A Helical Minibinder Against a DUF3168 Domain-Containing Protein

The starting design was an 88-residue helical minibinder that could not be placed with confidence on its target, a DUF3168 domain-containing protein from Geodermatophilaceae. All structures and effects on binding described here came from computer prediction, not from experiment.

Target sequence: MTVNAIAAATQHVVSRLYASAAVTAHVPAERKRIVQGALPNPEEAEYPLIFVLTYGDPVDTRYNNARRALTEVTVSVRVVMPADDLGPLVPIAVAVDEALDGTRGETATGTVVSCVRISETEMVDRVAGQTVRYLGGRYELLVS

Starting binder sequence: QKKKKDFFKNIFKLMRKLLRHLRYYLKRTKKNPDPPERLESFGPFLKEAVKIFKEFGGFSPKTKKLLKEILKLKKDFQKIIKKVKKKQ

Predicted complex (target, then binder):
Amino acid sequence: MTVNAIAAATQHVVSRLYASAAVTAHVPAERKRIVQGALPNPEEAEYPLIFVLTYGDPVDTRYNNARRALTEVTVSVRVVMPADDLGPLVPIAVAVDEALDGTRGETATGTVVSCVRISETEMVDRVAGQTVRYLGGRYELLVS
Amino acid sequence: QKKKKDFFKNIFKLMRKLLRHLRYYLKRTKKNPDPPERLESFGPFLKEAVKIFKEFGGFSPKTKKLLKEILKLKKDFQKIIKKVKKKQ
């Protein structure tokens, strides 16, 4: 096994976010506020944070002679913080999009040939008496 | 029979996803051209995609249409790369 598309897509996204000065100005790398898979307990969360969720059924296609397969993976990347409106989230979401949209790169478990934002997402939630807002995008990655 | 049918379903989905990404990069490049090396990084991928489409493009009207679309996009990319290199 030489390719793990979910791992490659996740590594690409997280590595680019940590490597971005614009992103880490808001979400410092040493505070580890780029979180994957599950949101922290709201009472213990440090905001703003970036929530990364990778999902979807990868579609592998092998051409004759077992040539290169291409797999599509969707990754949701959202800025999360308590806020009265989206204003504070916008600069961070812009920085995230600049770090991710139109990018490609090598990972330990696959090559990300393309990473494209396919939709914008916005959500509001009430958590422990706080209004918590989410702003970000869904990114479609092609992994080889 | 089921494995062959599933293969064609998967290759069709893959071709549509590839076309979406290529159209995106074409639209983006017309407004704000990427550096030539980033555009050229699609070269090997486009060659492989055209090869796949030519292998399977004759099997149905849907795959024939996809082949025409990818060939058109390839020409459009070649034009844009040429223009970007001329400016630089």

Each round introduced mutations into the parent, the best binder up to that point, and was judged against it.

Round 1. Arginine 28, in the binder's first helix and without an established partner, was changed to tyrosine. The mutation seemed to diminish predicted affinity. The pose remained uncertain, so the cost of trading a positive charge for an aromatic ring could not be traced to any contact.

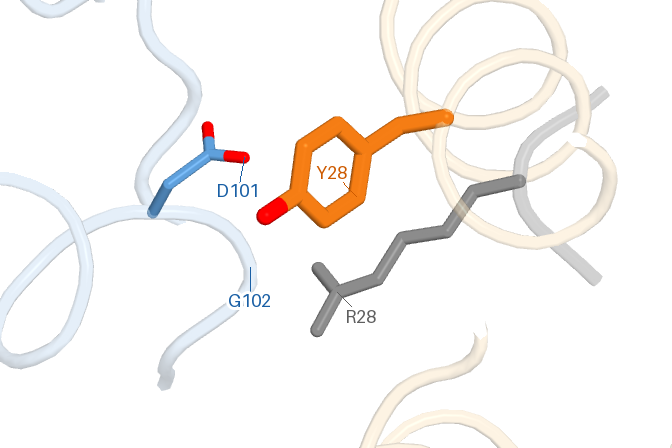
Arginine 28 to tyrosine with target Asp101 and Gly102, showing the old side chain in gray, the new in orange and the target's residues in blue. Each close-up shows one of several predicted models, with close polar atoms joined by dashes; the discussion ignores those that don't recur across predictions.

Round 2. Isoleucine 11 to leucine and leucine 14 to glycine in the first helix accompanied lysine 51 to glutamate and phenylalanine 56 to tyrosine in the second. None had known contacts. I would call the set a loser for predicted binding. No reliable pose emerged. Glycine may have loosened the helix, but its effect was not isolated.

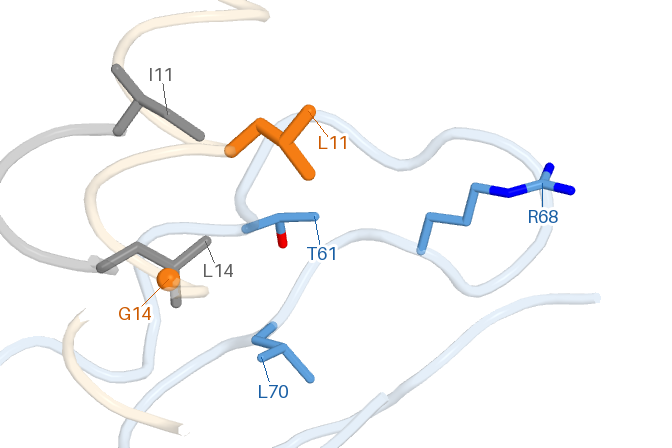
Leucine 14 to glycine and isoleucine 11 to leucine, with target Thr61, Arg68 and Leu70.

Round 3. Glutamate 55, in the second helix and with no assignable partner, became aspartate. In terms of modelled binding, the mutant was on par with the parent, which was retained. The shorter side chain kept its charge, and the binder still lacked a settled position.

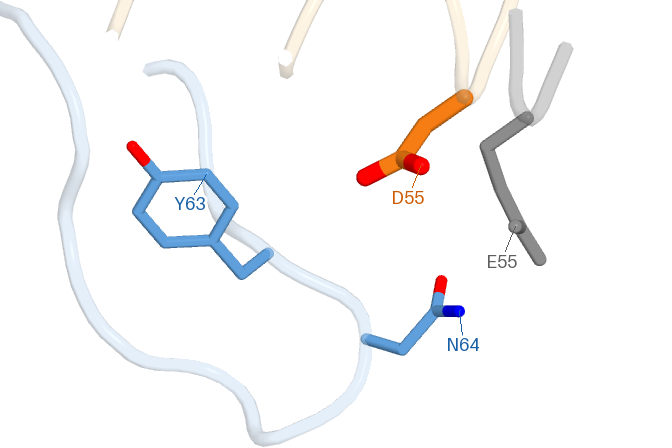
Glutamate 55 to aspartate, with target Tyr63 and Asn64.

Round 4. Tyrosine 24 to arginine and arginine 28 to lysine were combined with phenylalanine 42 to glutamate and glutamate 48 to glutamine, all at sites with undefined contacts. Our calculations indicated that these mutations disfavored complex formation. Placement stayed unresolved. Replacing aromatic rings with charges may have removed useful packing, although no single mutation could be blamed.

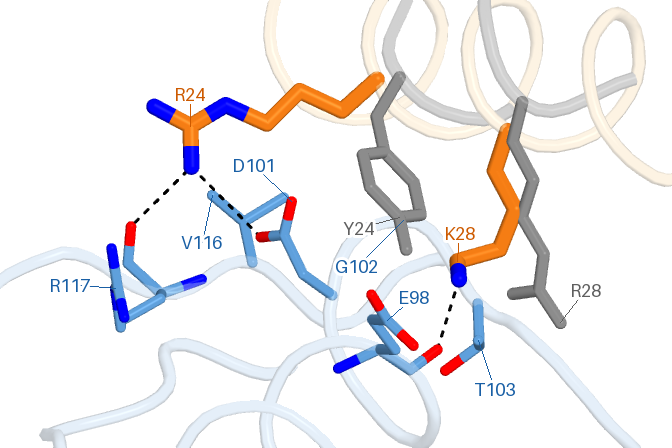
Arginine 28 to lysine and tyrosine 24 to arginine, with target Asp101, Gly102, Val116 and Arg117 and the old binder laid onto the new pose.

Round 5. Phenylalanine 45, in the second helix and with no known partner, became glutamate. The mutant was classified as affinity-reducing in the prediction. It had no trustworthy pose, but a carboxylate would plausibly be a poor substitute wherever the ring had been shielded from water.

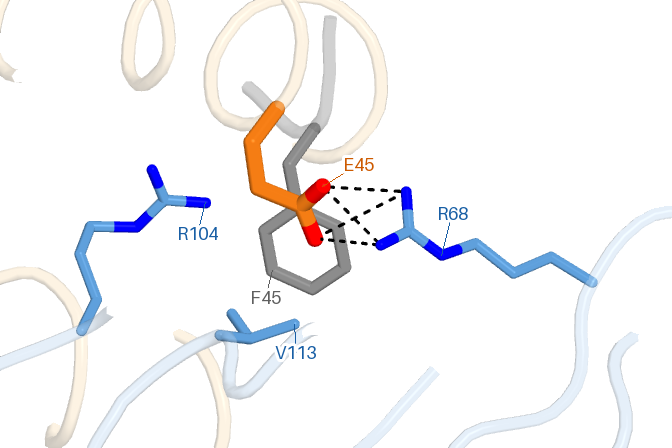
Phenylalanine 45 to glutamate, with target Arg68, Arg104 and Val113 and the old binder laid onto the new pose.

Round 6. Arginine 28, its contacts still undefined, was changed to asparagine. Our model estimated that this diminished binding, again without a dependable pose. Since both an aromatic and a small polar replacement had fared worse, arginine's charge or reach probably mattered.

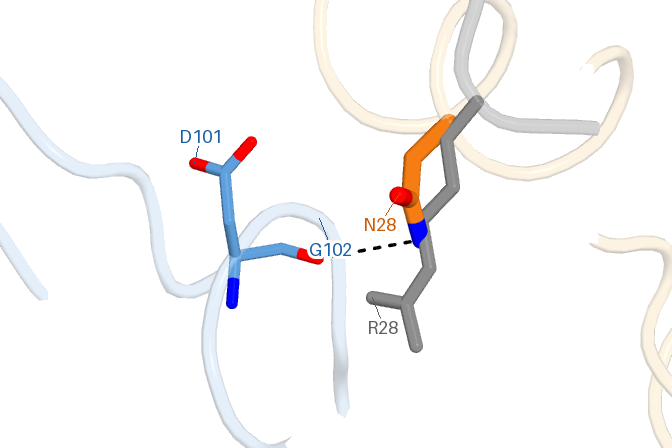
Arginine 28 to asparagine, with target Asp101 and Gly102 and the old binder laid onto the new pose.

Round 7. Lysine 17, a first-helix residue with no established contacts, became arginine. This seemed to leave predicted affinity intact. Exchanging one long cation for another did not settle the pose, and the parent was kept.

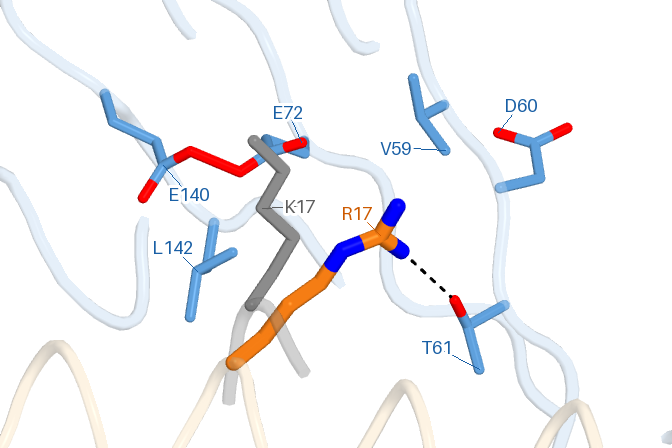
Lysine 17 to arginine, with target Thr61, Glu72, Glu140 and Leu142.

Round 8. Lysine 17 to methionine, arginine 20 to lysine, tyrosine 25 to phenylalanine and glutamate 48 to aspartate were made together, none at a site with known partners. I would call the combination neutral for predicted binding, and it was not kept. With the pose still uncertain, the result said little about any individual side chain.

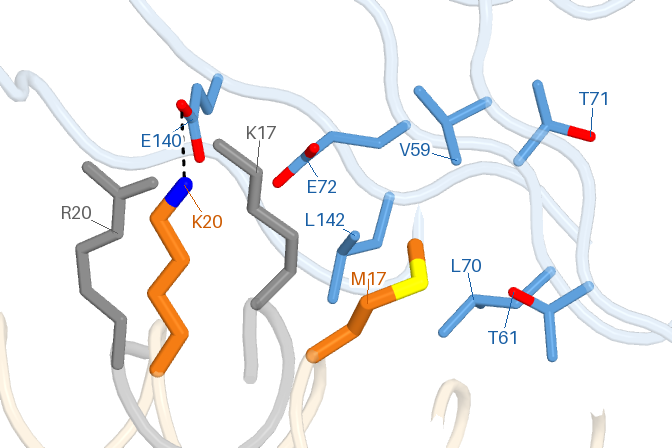
Lysine 17 to methionine and arginine 20 to lysine, with target Thr61, Glu72, Glu140 and Leu142.

Round 9. Leucine 14 to threonine, lysine 17 to leucine and tyrosine 24 to phenylalanine in the first helix were joined by proline 44 to glutamate in the second. The old residues had no defined contacts. In modelled binding, the mutant was far superior to the parent and replaced it.

A defined interface now appeared. Binder Thr14 hydrogen-bonded to target Thr61 and packed against Thr61 and Tyr63. Binder Leu17 grazed target Glu72 and Leu142, while Phe24 rested on target Val116 and Ile118. The first helix thus lay against the target's strands, apparently matching a hydroxyl to a polar site and a ring to a hydrophobic patch. Binder Glu44 made no lasting contact, though removing proline may have steadied the second helix. The credit belonged to the set as a whole.

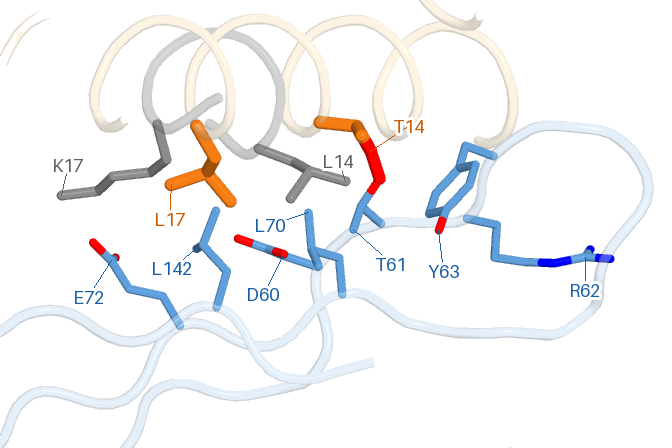
Leucine 14 to threonine and lysine 17 to leucine, with target Thr61, Tyr63, Glu72 and Leu142.

Round 10. Serine 41, in the second helix, only brushed target Arg104 and was changed to asparagine. Our calculations indicated that this favored complex formation, and the mutant became the parent. Asn41 packed on Arg104 and hydrogen-bonded to the backbone of target Gly102, suggesting that the longer amide reached this loop better.

Elsewhere, binder Arg20 gained a salt bridge to target Glu72, and binder Tyr25 gained a hydrogen bond to Ser114 and packing on Val116. Binder Arg38 lost its hydrogen bonds to the backbone of target Glu98 and Asp101, but escaped the like charge of target Arg16.

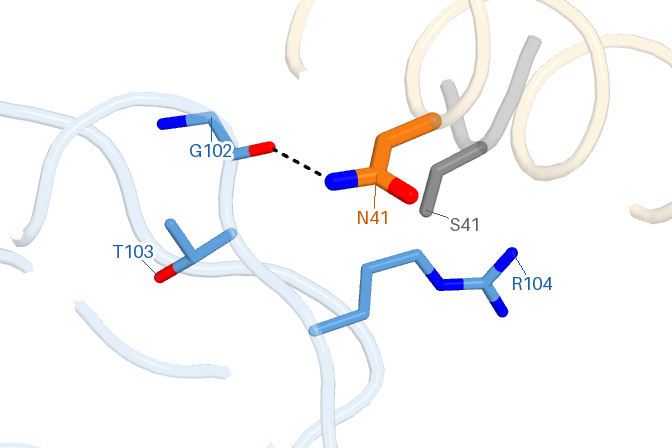
Serine 41 to asparagine, with target Gly102, Thr103 and Arg104.

Round 11. Threonine 63, in the binder's third helix and without steady target contact, became glutamine. The prediction classified the mutant as affinity-reducing. Gln63 also stayed clear of the target. The first helix gained contacts, including a hydrogen bond from binder His21 to target Glu140, but binder Glu44 and Glu48 lost their salt bridges to target Arg104. The effect was presumably indirect, perhaps a shift in how the helices packed.

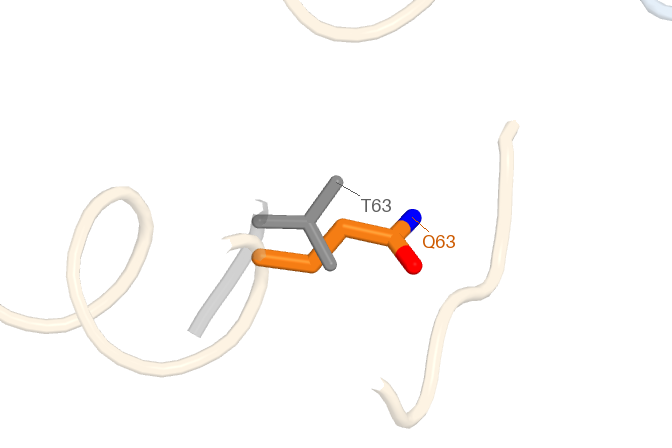
Threonine 63 to glutamine, with no target residue close enough to be drawn.

Round 12. Asparagine 10, which lightly touched target Arg62 from the first helix, became glutamate. Our model estimated that this greatly diminished binding. The binder no longer had a reliable pose. An acid beside arginine might look attractive, but the same target strand carried Asp60, which may have repelled it.

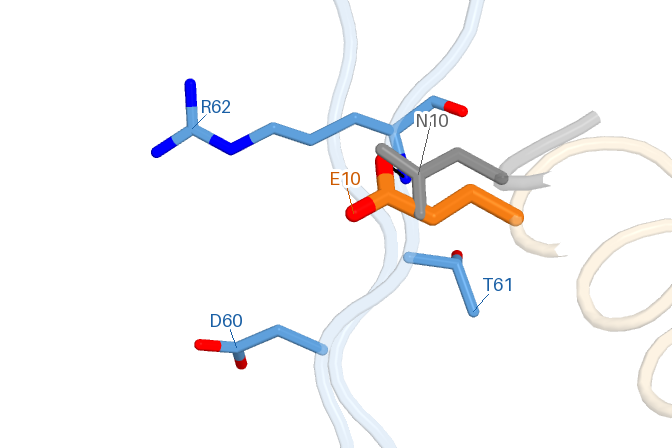
Asparagine 10 to glutamate, with target Asp60, Thr61 and Arg62.

Round 13. Tyrosine 25 packed on target Gly102, Ser114 and Val116 and hydrogen-bonded to Ser114. It was changed to phenylalanine, which seemed to enhance predicted affinity and was carried forward. Phe25 kept the packing on Gly102 and Val116 but left Ser114, while binder Phe45 gained packing on target Arg104. The hydroxyl may have cost more to bury than its hydrogen bond repaid. In round 8, any such benefit could have been masked by the other mutations or the unsettled pose.

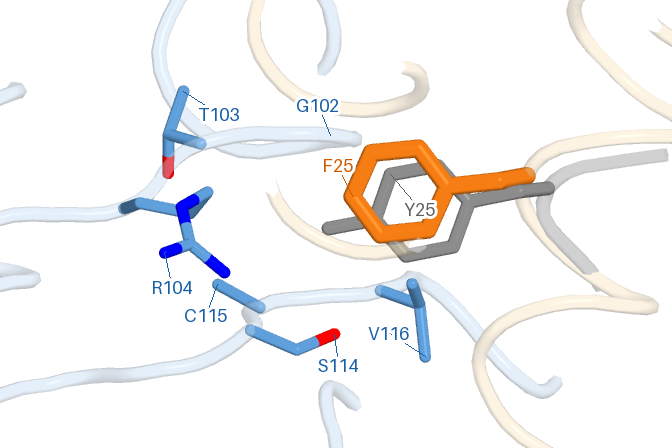
Tyrosine 25 to phenylalanine, with target Gly102, Ser114 and Val116.

Round 14. Leucine 73, in the third helix and with no persistent target contact, became isoleucine. I would call this neutral for predicted binding, and the parent stood. Ile73 likewise stayed off the target, although binder Phe56 gained packing on target Tyr63. A similar hydrophobic side chain was apparently tolerated away from the interface.

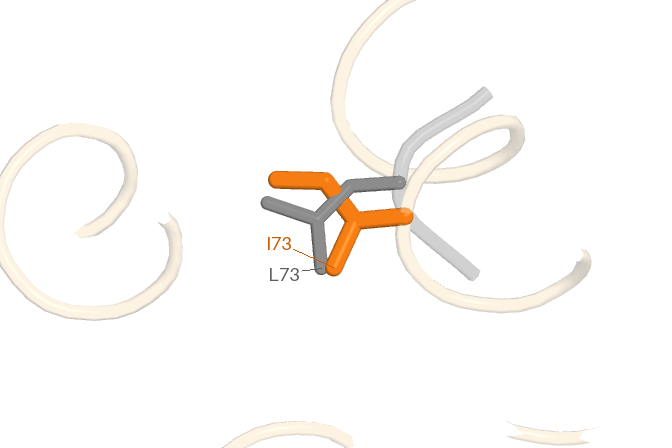
Leucine 73 to isoleucine, with no target residue close enough to be drawn.

Round 15. The mutations were asparagine 10 to tryptophan, phenylalanine 24 to methionine, glutamate 37 to glutamine and glutamate 48 to tyrosine. Asn10 had packed on target Arg62, and Phe24 on Val116 and Ile118. Glu37 and Glu48 had formed salt bridges with target Arg16 and Arg104, respectively. In modelled binding, the mutant was far inferior to the parent.

Trp10 spread over target Thr61, Arg62, Tyr63 and Arg68 and hydrogen-bonded to the Thr61 backbone, while binder Thr14 lost its hydrogen bond to Thr61 and packing on Tyr63. Met24 kept the old partners, Gln37 had no steady one, and Tyr48 packed on target Val113. The added surface apparently could not offset the lost salt bridges and disturbed threonine, though the causes could not be separated.

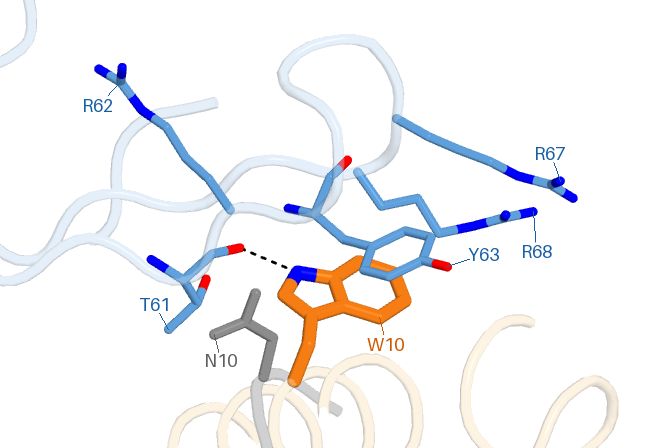
Asparagine 10 to tryptophan, with target Thr61, Arg62, Tyr63 and Arg68.

Round 16. Asparagine 10, packed on target Arg62 in the current parent, was again changed to glutamate. Our calculations indicated that this strongly disfavored complex formation. Glu10 hydrogen-bonded to the backbone of Arg62 without forming a salt bridge. Despite gains elsewhere along the first helix, binder Thr14 lost its packing on target Tyr63, and binder Arg38 its salt bridge to target Asp101. As in round 12, a negative charge seemed poorly accommodated here.

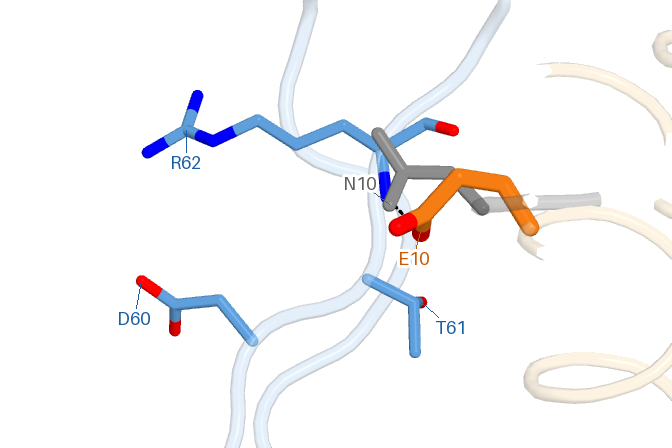
Asparagine 10 to glutamate, with target Asp60, Thr61 and Arg62.

Round 17. Leucine 17, which packed on target Glu72 and Leu142, became isoleucine. The mutant was classified as affinity-neutral in the prediction and was not adopted. Ile17 touched only Leu142, suggesting that this hydrophobic contact mattered more than the one with Glu72.

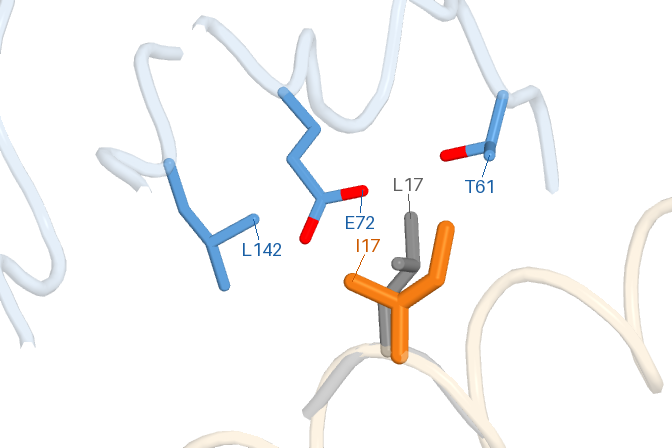
Leucine 17 to isoleucine, with target Thr61, Glu72 and Leu142.

Round 18. Aspartate 34, in the loop between the binder's first two helices, had no steady target contact and became methionine. Our model estimated that this sharply diminished binding. Met34 also stayed off the target. Binder Arg38 regained its hydrogen bonds to the backbone of target Glu98 and Asp101, but binder Phe25 lost its packing on target Val116, and Phe45 on Arg104. The aspartate may have shaped the loop that aligned the helices.

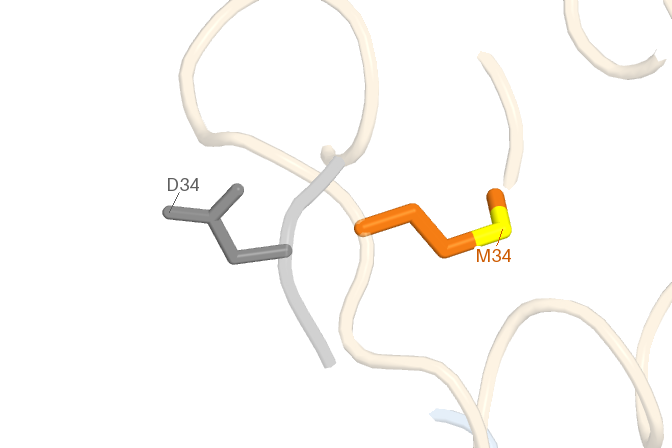
Aspartate 34 to methionine, with no target residue close enough to be drawn.

The best design was the parent from round 13, carrying Thr14, Leu17, Phe24, Phe25, Asn41 and Glu44. It had a confidently modelled interface and far better predicted binding than the start.

Final binder sequence: QKKKKDFFKNIFKTMRLLLRHLRFFLKRTKKNPDPPERLENFGEFLKEAVKIFKEFGGFSPKTKKLLKEILKLKKDFQKIIKKVKKKQ

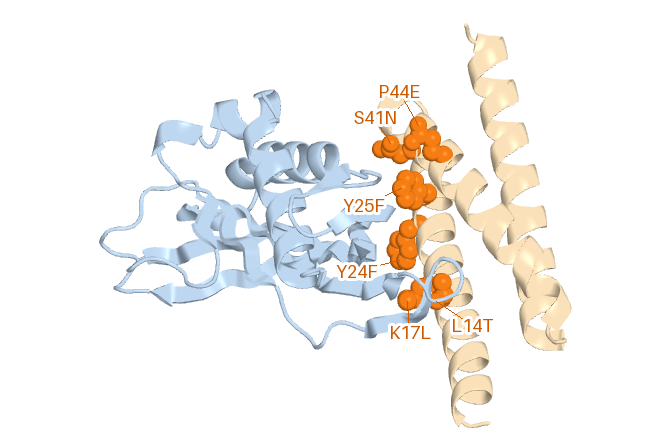
The final complex, with the target in pale blue, the binder in pale orange and side chains that differ from the start as orange spheres.

The predictions favored a first helix laid against the target's strands, largely through uncharged side chains. At one end, the binder's small amide Asn10 met target Arg62, and the hydroxyl of Thr14 bonded to Thr61. In the middle, leucine or isoleucine at binder position 17 covered target Leu142, Leu18 met Leu70, and His21 bonded to Ser114. Farther along, the nonpolar rings of binder Phe24 and Phe25 covered target Val116, Ile118 and Gly102. From the second helix, the Asn41 amide reached the Gly102 backbone, Phe45 packed on target Arg104, Val113 and Ser114, and Ile52 met Tyr63.

Complementary charges surrounded this packing in the model. Binder Arg20 paired with target Glu140, Arg28 with Asp97 and Asp101 despite nearby Arg117, and Arg38 with Asp101. Binder Glu37 and Glu48 paired with target Arg16 and Arg104, respectively.

The predictions argued against glutamate at binder position 10 or 45, a ring hydroxyl at 25, and tyrosine or asparagine in place of Arg28. Less directly, they discouraged combining bulk at position 10 with loss of the acids at 37 and 48. They also favored keeping binder Asp34 and Thr63, which appeared to support the interface without steadily touching the target.